# Designing a minibinder for acetyl-CoA carboxylase carboxyl transferase subunit beta

Our target is this subunit, from Actinomycetes: MEGRRVPAAGAVVHDATGRLLLVQRGREPQAGRWTLPGGRVEPGESPAEAAAREVAEETGIVVTVGREWLVLERPGPGDVLFEIHDFVAEVVGGALRAGDDAADVGWFTVAEMADLPLTTDLFGILDRAGLLPGR

Our starting minibinder has 80 residues: MLTRAEFARRVERRLKEAFAAIAELLRSPDPRIRRQGRALLALAEQYRRREPRKPRRMDRLLDVLLSFLAEVLEENRRQQ

The site on the target includes an acidic stretch (E42, E45, E49 and E57) around R53, and an uncharged patch formed by A56, G60, V62, V92 and G93. The binder faces it with helices 2 and 3 and the loop between them. All structures and binding effects here are computed, not measured. We compare each mutant with the baseline, the best design so far.

## 1. R57N+R60K+L61M+F68L

R57N+R60K+L61M+F68L gives a large predicted loss. Binder position 57 gives up its salt bridge to target E57, which M61 only grazes, while K60 keeps the bridge to target D100. L68 still meets target V62 but no longer reaches V92, G93 or G94. Both charge pairing and nonpolar coverage shrink, so we cannot blame one edit.

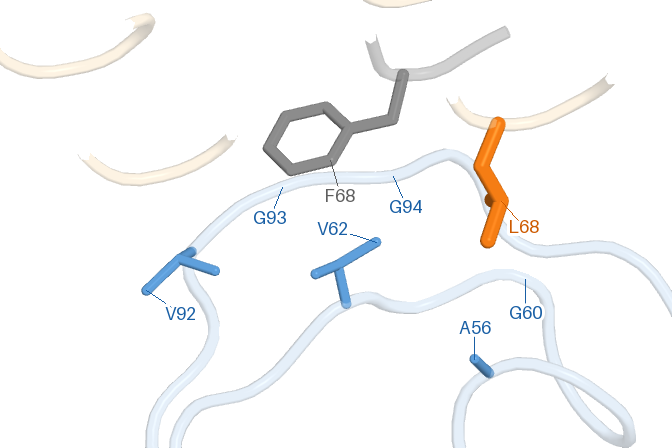
F68L near target V62, V92 and G93, with the old side chain gray, the new one orange and target residues blue. The close-ups each come from a single predicted structure, whose polar contacts are dashed; only those that persist from model to model count as bonds in the text.

## 2. R60K+F68T

With R60K+F68T, computed binding goes down. Lysine again preserves the salt bridge to target D100. Threonine stays against target V62, G93 and G94 but loses V92, suggesting that a small polar side chain covers this patch less well than an aromatic ring.

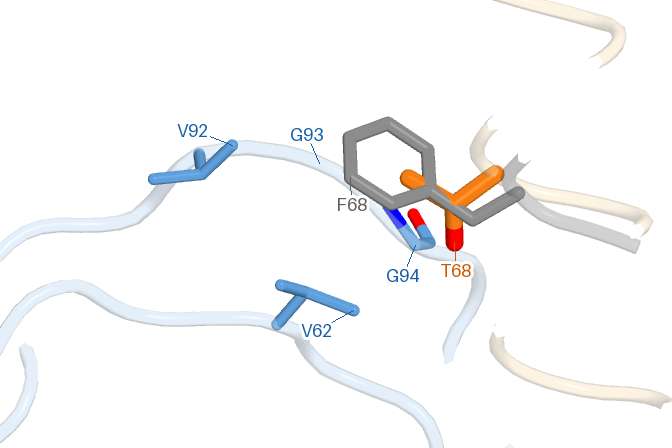
F68T beside target V62, V92, G93 and G94.

## 3. Q46N+R50N

The predicted effect of Q46N+R50N is positive, and both edits enter the baseline. The shorter N46 keeps a hydrogen bond to target E45 and lets go of E49. Position 50 loses salt bridges to target E42 and E57, but also stops holding a positive charge near target R53. Relief of that repulsion may help, although the two edits are not separated.

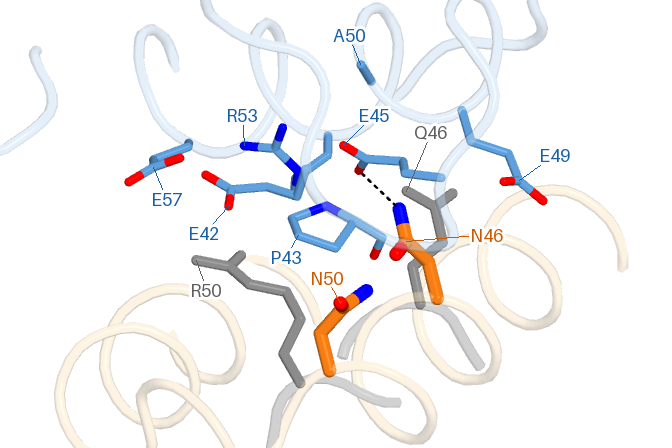
Q46N+R50N among target E42, E45, E49, R53 and E57.

## 4. A39Q+L43S+R53E+L61F

A39Q+L43S+R53E+L61F is computed to be strongly unfavorable. The mutant cannot be placed reliably on the target, so we reason from the old contacts. Binder L43 rests against target A56 and V62, and serine removes much of that nonpolar surface. R53E also puts an acid near the target's acidic loop. Either could contribute.

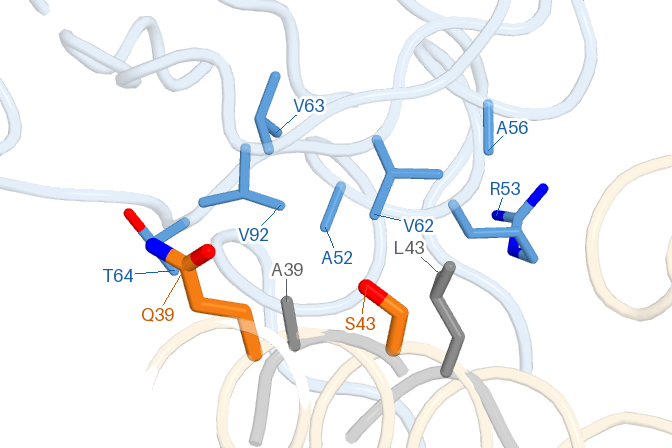
L43S+A39Q, laid onto the earlier design's pose, near target A56, V62, T64 and V92.

## 5. Q36F+L43V+N46H+Y47Q

Computed binding goes down sharply for Q36F+L43V+N46H+Y47Q, again with no trustworthy bound arrangement. In the baseline, binder Q36 hydrogen-bonds to the backbone of target V92, which a phenylalanine side chain cannot do. Valine at 43 may also be too short to reach target A56 and V62.

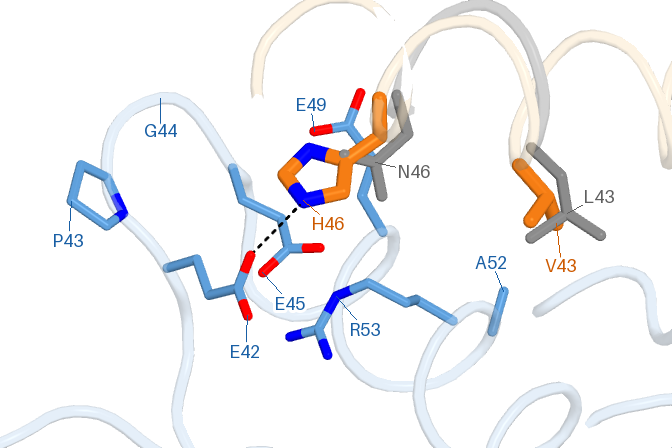
N46H+L43V with target E45, E49, A52 and R53.

## 6. E12Y+G37A+D59E+N76M

E12Y+G37A+D59E+N76M leaves computed binding about the same, and the baseline stays. None of these binder positions holds a lasting contact with the target, before or after. Elsewhere, binder K54 gains a salt bridge to target E42 while binder R60 loses one to target D100, changes that may offset each other.

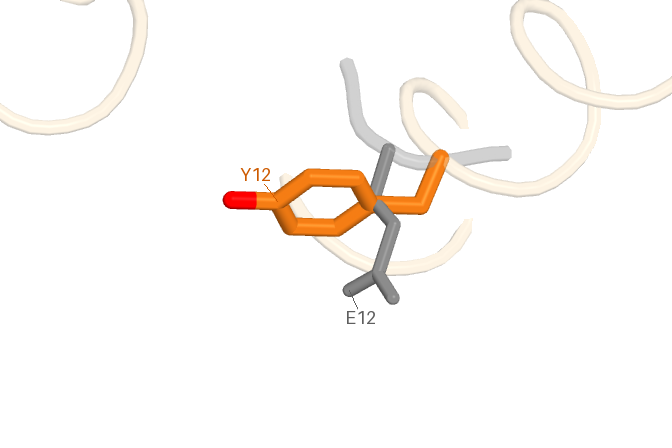
E12Y, with no target residue close enough to be drawn.

## 7. V64E+F68L

V64E+F68L brings a large predicted loss. Position 64 trades a snug contact with target G60 for a salt bridge to target R97, and L68 retains target V62 and G93 but loses V92 and G94. Both mutants containing F68L fare badly, which points toward a need for the ring, though a charge beside the uncharged patch could also be costly.

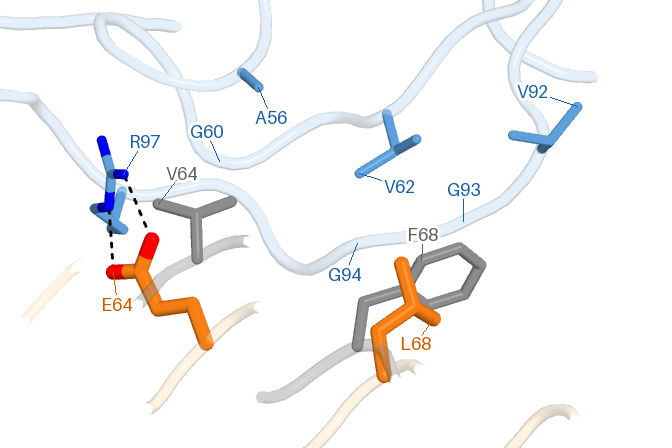
F68L+V64E facing target G60, V62, V92 and R97.

## 8. N46Q+Y47F+P52G+L61F

For N46Q+Y47F+P52G+L61F, the predicted effect is negative. Q46 recovers its contacts with target E49, and F61 spreads across target R53, A56 and E57. F47 and G52 make no stable contact, and binder F68 slips off target G94. With several contacts gained, the interface does not readily explain the decline.

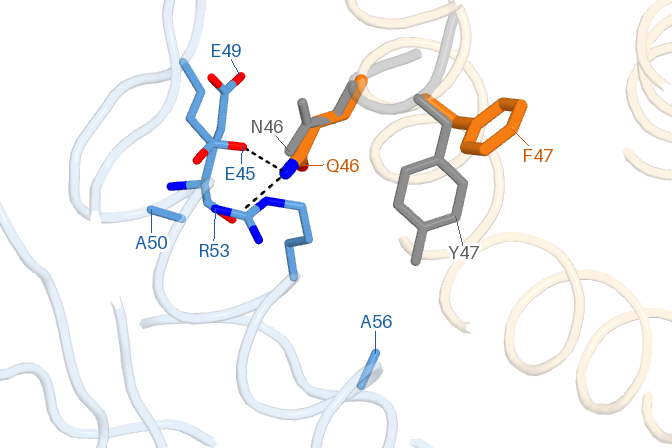
N46Q+Y47F near target E45, E49, R53 and A56.

## 9. R49D+P52N

R49D+P52N is computed to be favorable and becomes the baseline. Position 49 loses its salt bridge to target E49, and neither new side chain engages the target steadily. Their neighbors do: binder N50 hydrogen-bonds to the backbone of target P43, and binder R53 pairs with target E42 and E45. Replacing the rigid proline may let the loop settle differently, but that edit is never tested alone.

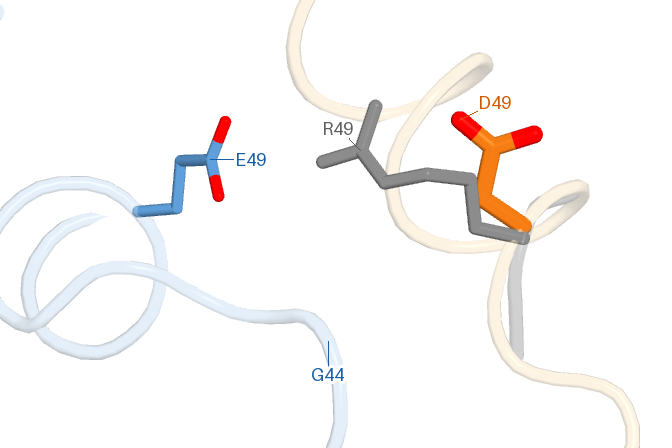
R49D beside target G44 and E49.

## 10. N46H+Y47E

N46H+Y47E produces a predicted loss. H46 hydrogen-bonds to target E42, E45 and R53, whereas E47 finds no lasting partner. Meanwhile, binder N50 and R53 lose the contacts they have just acquired. Histidine may be competing with the binder's own loop for the same glutamates, so a better-connected side chain need not make a better interface.

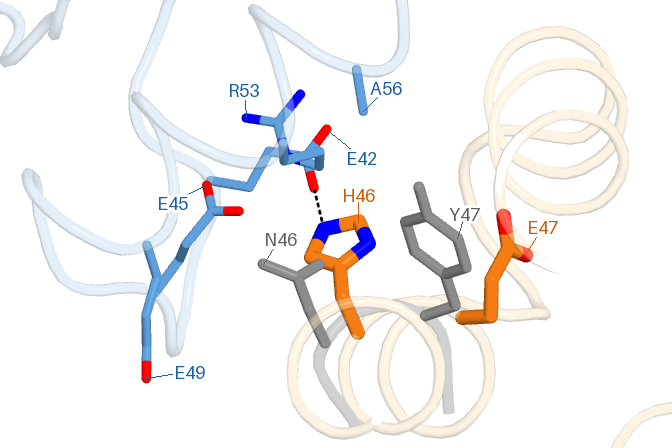
N46H+Y47E with target E42, E45, R53 and A56.

## 11. R9A+L40G+Y47A+D49R

Computed binding goes up with R9A+L40G+Y47A+D49R, and we carry all four edits forward. R49 restores the salt bridge to target E49, while A9, G40 and A47 have no steady contacts. Binder R35 also settles against target E90, and binder R60 hydrogen-bonds to the backbone of target E57. Swapping an acid for a base suits this acidic stretch, though the smaller side chains may also help the helices seat.

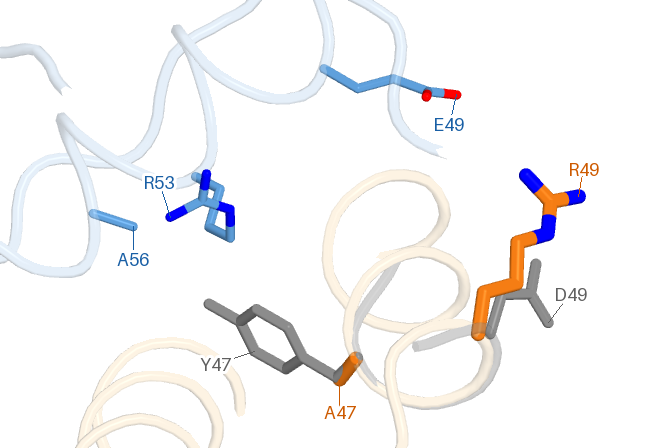
D49R+Y47A near target E49, R53 and A56.

## 12. N46L+R53P

The predicted effect of N46L+R53P is neutral, so we keep the baseline. Position 46 exchanges its hydrogen bond to target E45 for contact with E49. Proline removes binder R53's salt bridges to target E42 and E57, along with its closeness to the target's own R53. Lost attraction and lost repulsion may roughly cancel.

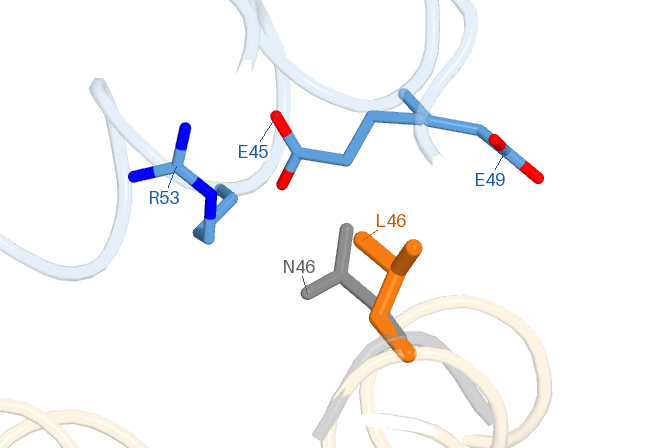
N46L beside target E45, E49 and R53.

## 13. N50R+S67A

N50R+S67A makes no appreciable difference to computed binding and is not kept. In place of a hydrogen bond to target E42, R50 forms salt bridges to target E42 and E45 and bonds to the P43 backbone. Position 67 has no regular partner either way. Exposed charges give up favorable interactions with water when they pair, which may limit the benefit.

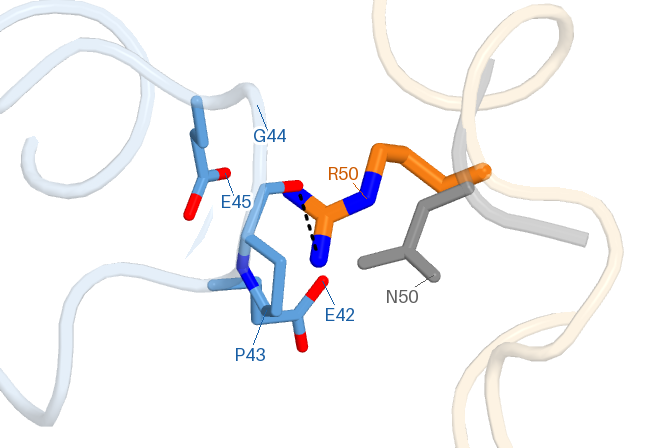
N50R alongside target E42, P43, G44 and E45.

## 14. L43Y+R57H

With L43Y+R57H, computed binding holds level and the baseline stands. Tyrosine preserves the contacts with target A56 and V62 and adds hydrogen bonds to the backbone of A52 and V63. Position 57 trades salt bridges to target E42 and E57 for a hydrogen bond to D101. Position 43 seems to have room for a ring, although opposing effects could be hidden here.

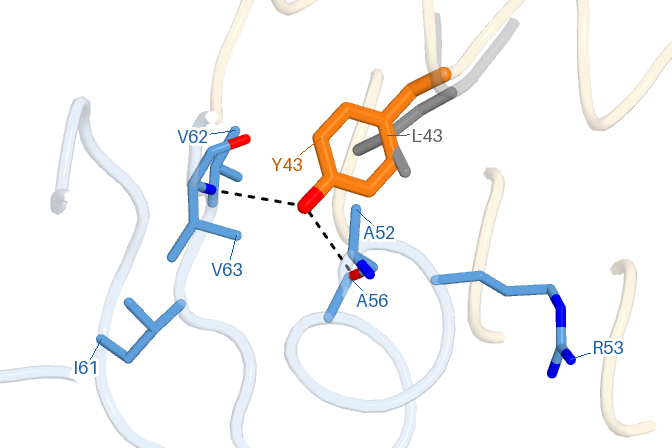
L43Y among target A52, A56, V62 and V63.

## 15. L43V+N50Q+R53Q+F68N

The predicted effect of L43V+N50Q+R53Q+F68N is strongly negative. V43 loses target A56 and V62, and N68 loses target V92 while gaining a hydrogen bond to the G94 backbone. Q50 switches to target E45, and Q53 disengages. Since mutant 12 tolerates losing the salt bridges at 53, the lost nonpolar contacts at 43 and 68 are the likelier cause.

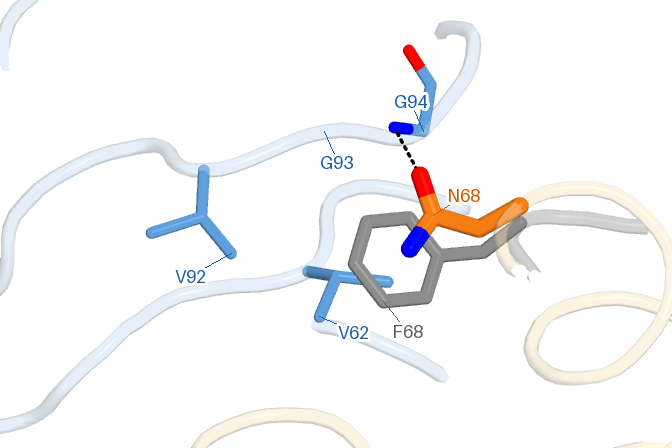
F68N facing target V62, V92, G93 and G94.

## 16. R35G+Q36E+N46R+L61Y

R35G+Q36E+N46R+L61Y is computed to be highly unfavorable, and its placement is too uncertain to read new contacts. Glycine removes the binder side chain that lies across target T64 and V92 and pairs with E90, and it may loosen helix 2. The other edits change charge or bulk at interface positions, so they may share the blame.

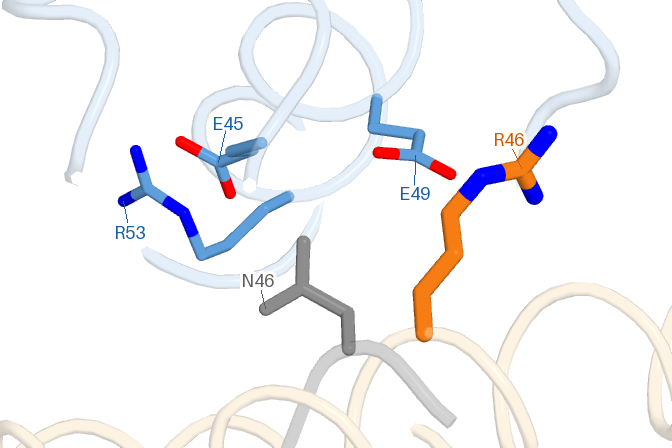
N46R near target E45, E49 and R53.

## 17. R35K+L61I

R35K+L61I leaves predicted binding essentially unchanged, and we do not adopt it. K35 keeps the salt bridge to target E90 and the contacts with T64 and V92, losing only the hydrogen bond to T64. I61 sits against target R53 and E57 as leucine does. Preserving the general chemistry appears sufficient at both positions.

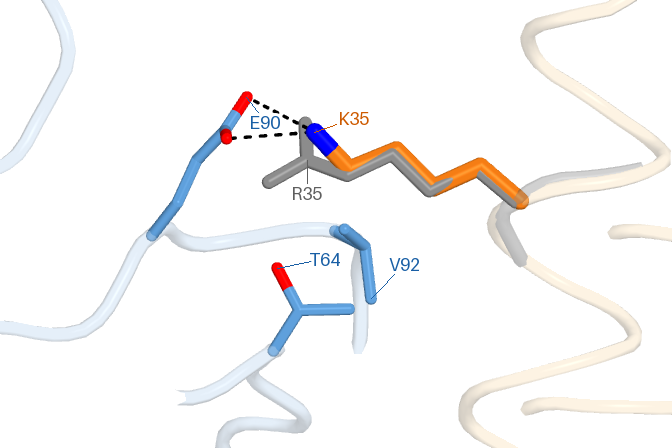
R35K beside target T64, E90 and V92.

## The best design

Mutant 11 ranks highest, with a confidently modelled interface and a large predicted gain over the start. Its net edits are R9A+L40G+Q46N+Y47A+R50N+P52N, since position 49 returns to arginine.

Its sequence is: MLTRAEFAARVERRLKEAFAAIAELLRSPDPRIRRQGRAGLALAENARRNENRKPRRMDRLLDVLLSFLAEVLEENRRQQ

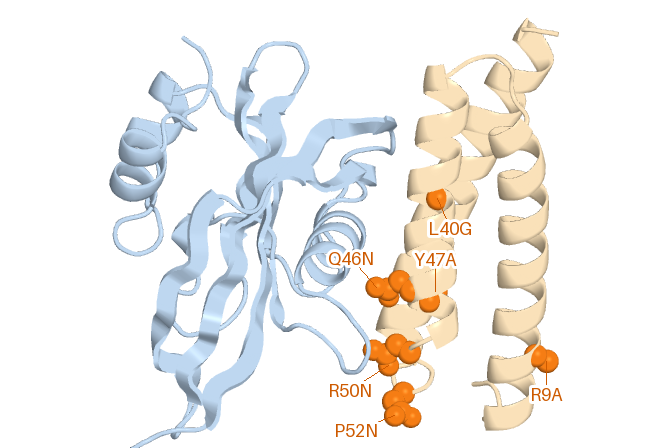
The whole final complex, with the target pale blue, the binder pale orange and side chains that differ from the start as orange spheres.

## What this target wants from a binder

The predictions favor substantial nonpolar side chains over the uncharged patch: binder F68 on target V62, V92 and G93, leucine or tyrosine at 43 on target A56 and V62, and binder V64 against target G60. Nearby, they favor keeping binder Q36 for the target's V92 backbone, arginine or lysine at 35 for target E90, and leucine or isoleucine at 61.

Along the acidic stretch, the favored design combines short polar binder residues, N46 and N50, with R49, R53, R57 and R60, and has asparagine in place of proline at 52. This region looks more tolerant, and extra salt bridges do not reliably raise computed binding.

Because the edits come in groups, single-position rules remain inferences. With that caution, the predictions argue against shrinking binder positions 43 or 68, putting an acid at 64 or stripping the side chain from 35, and above all against trading nonpolar coverage for a new polar contact.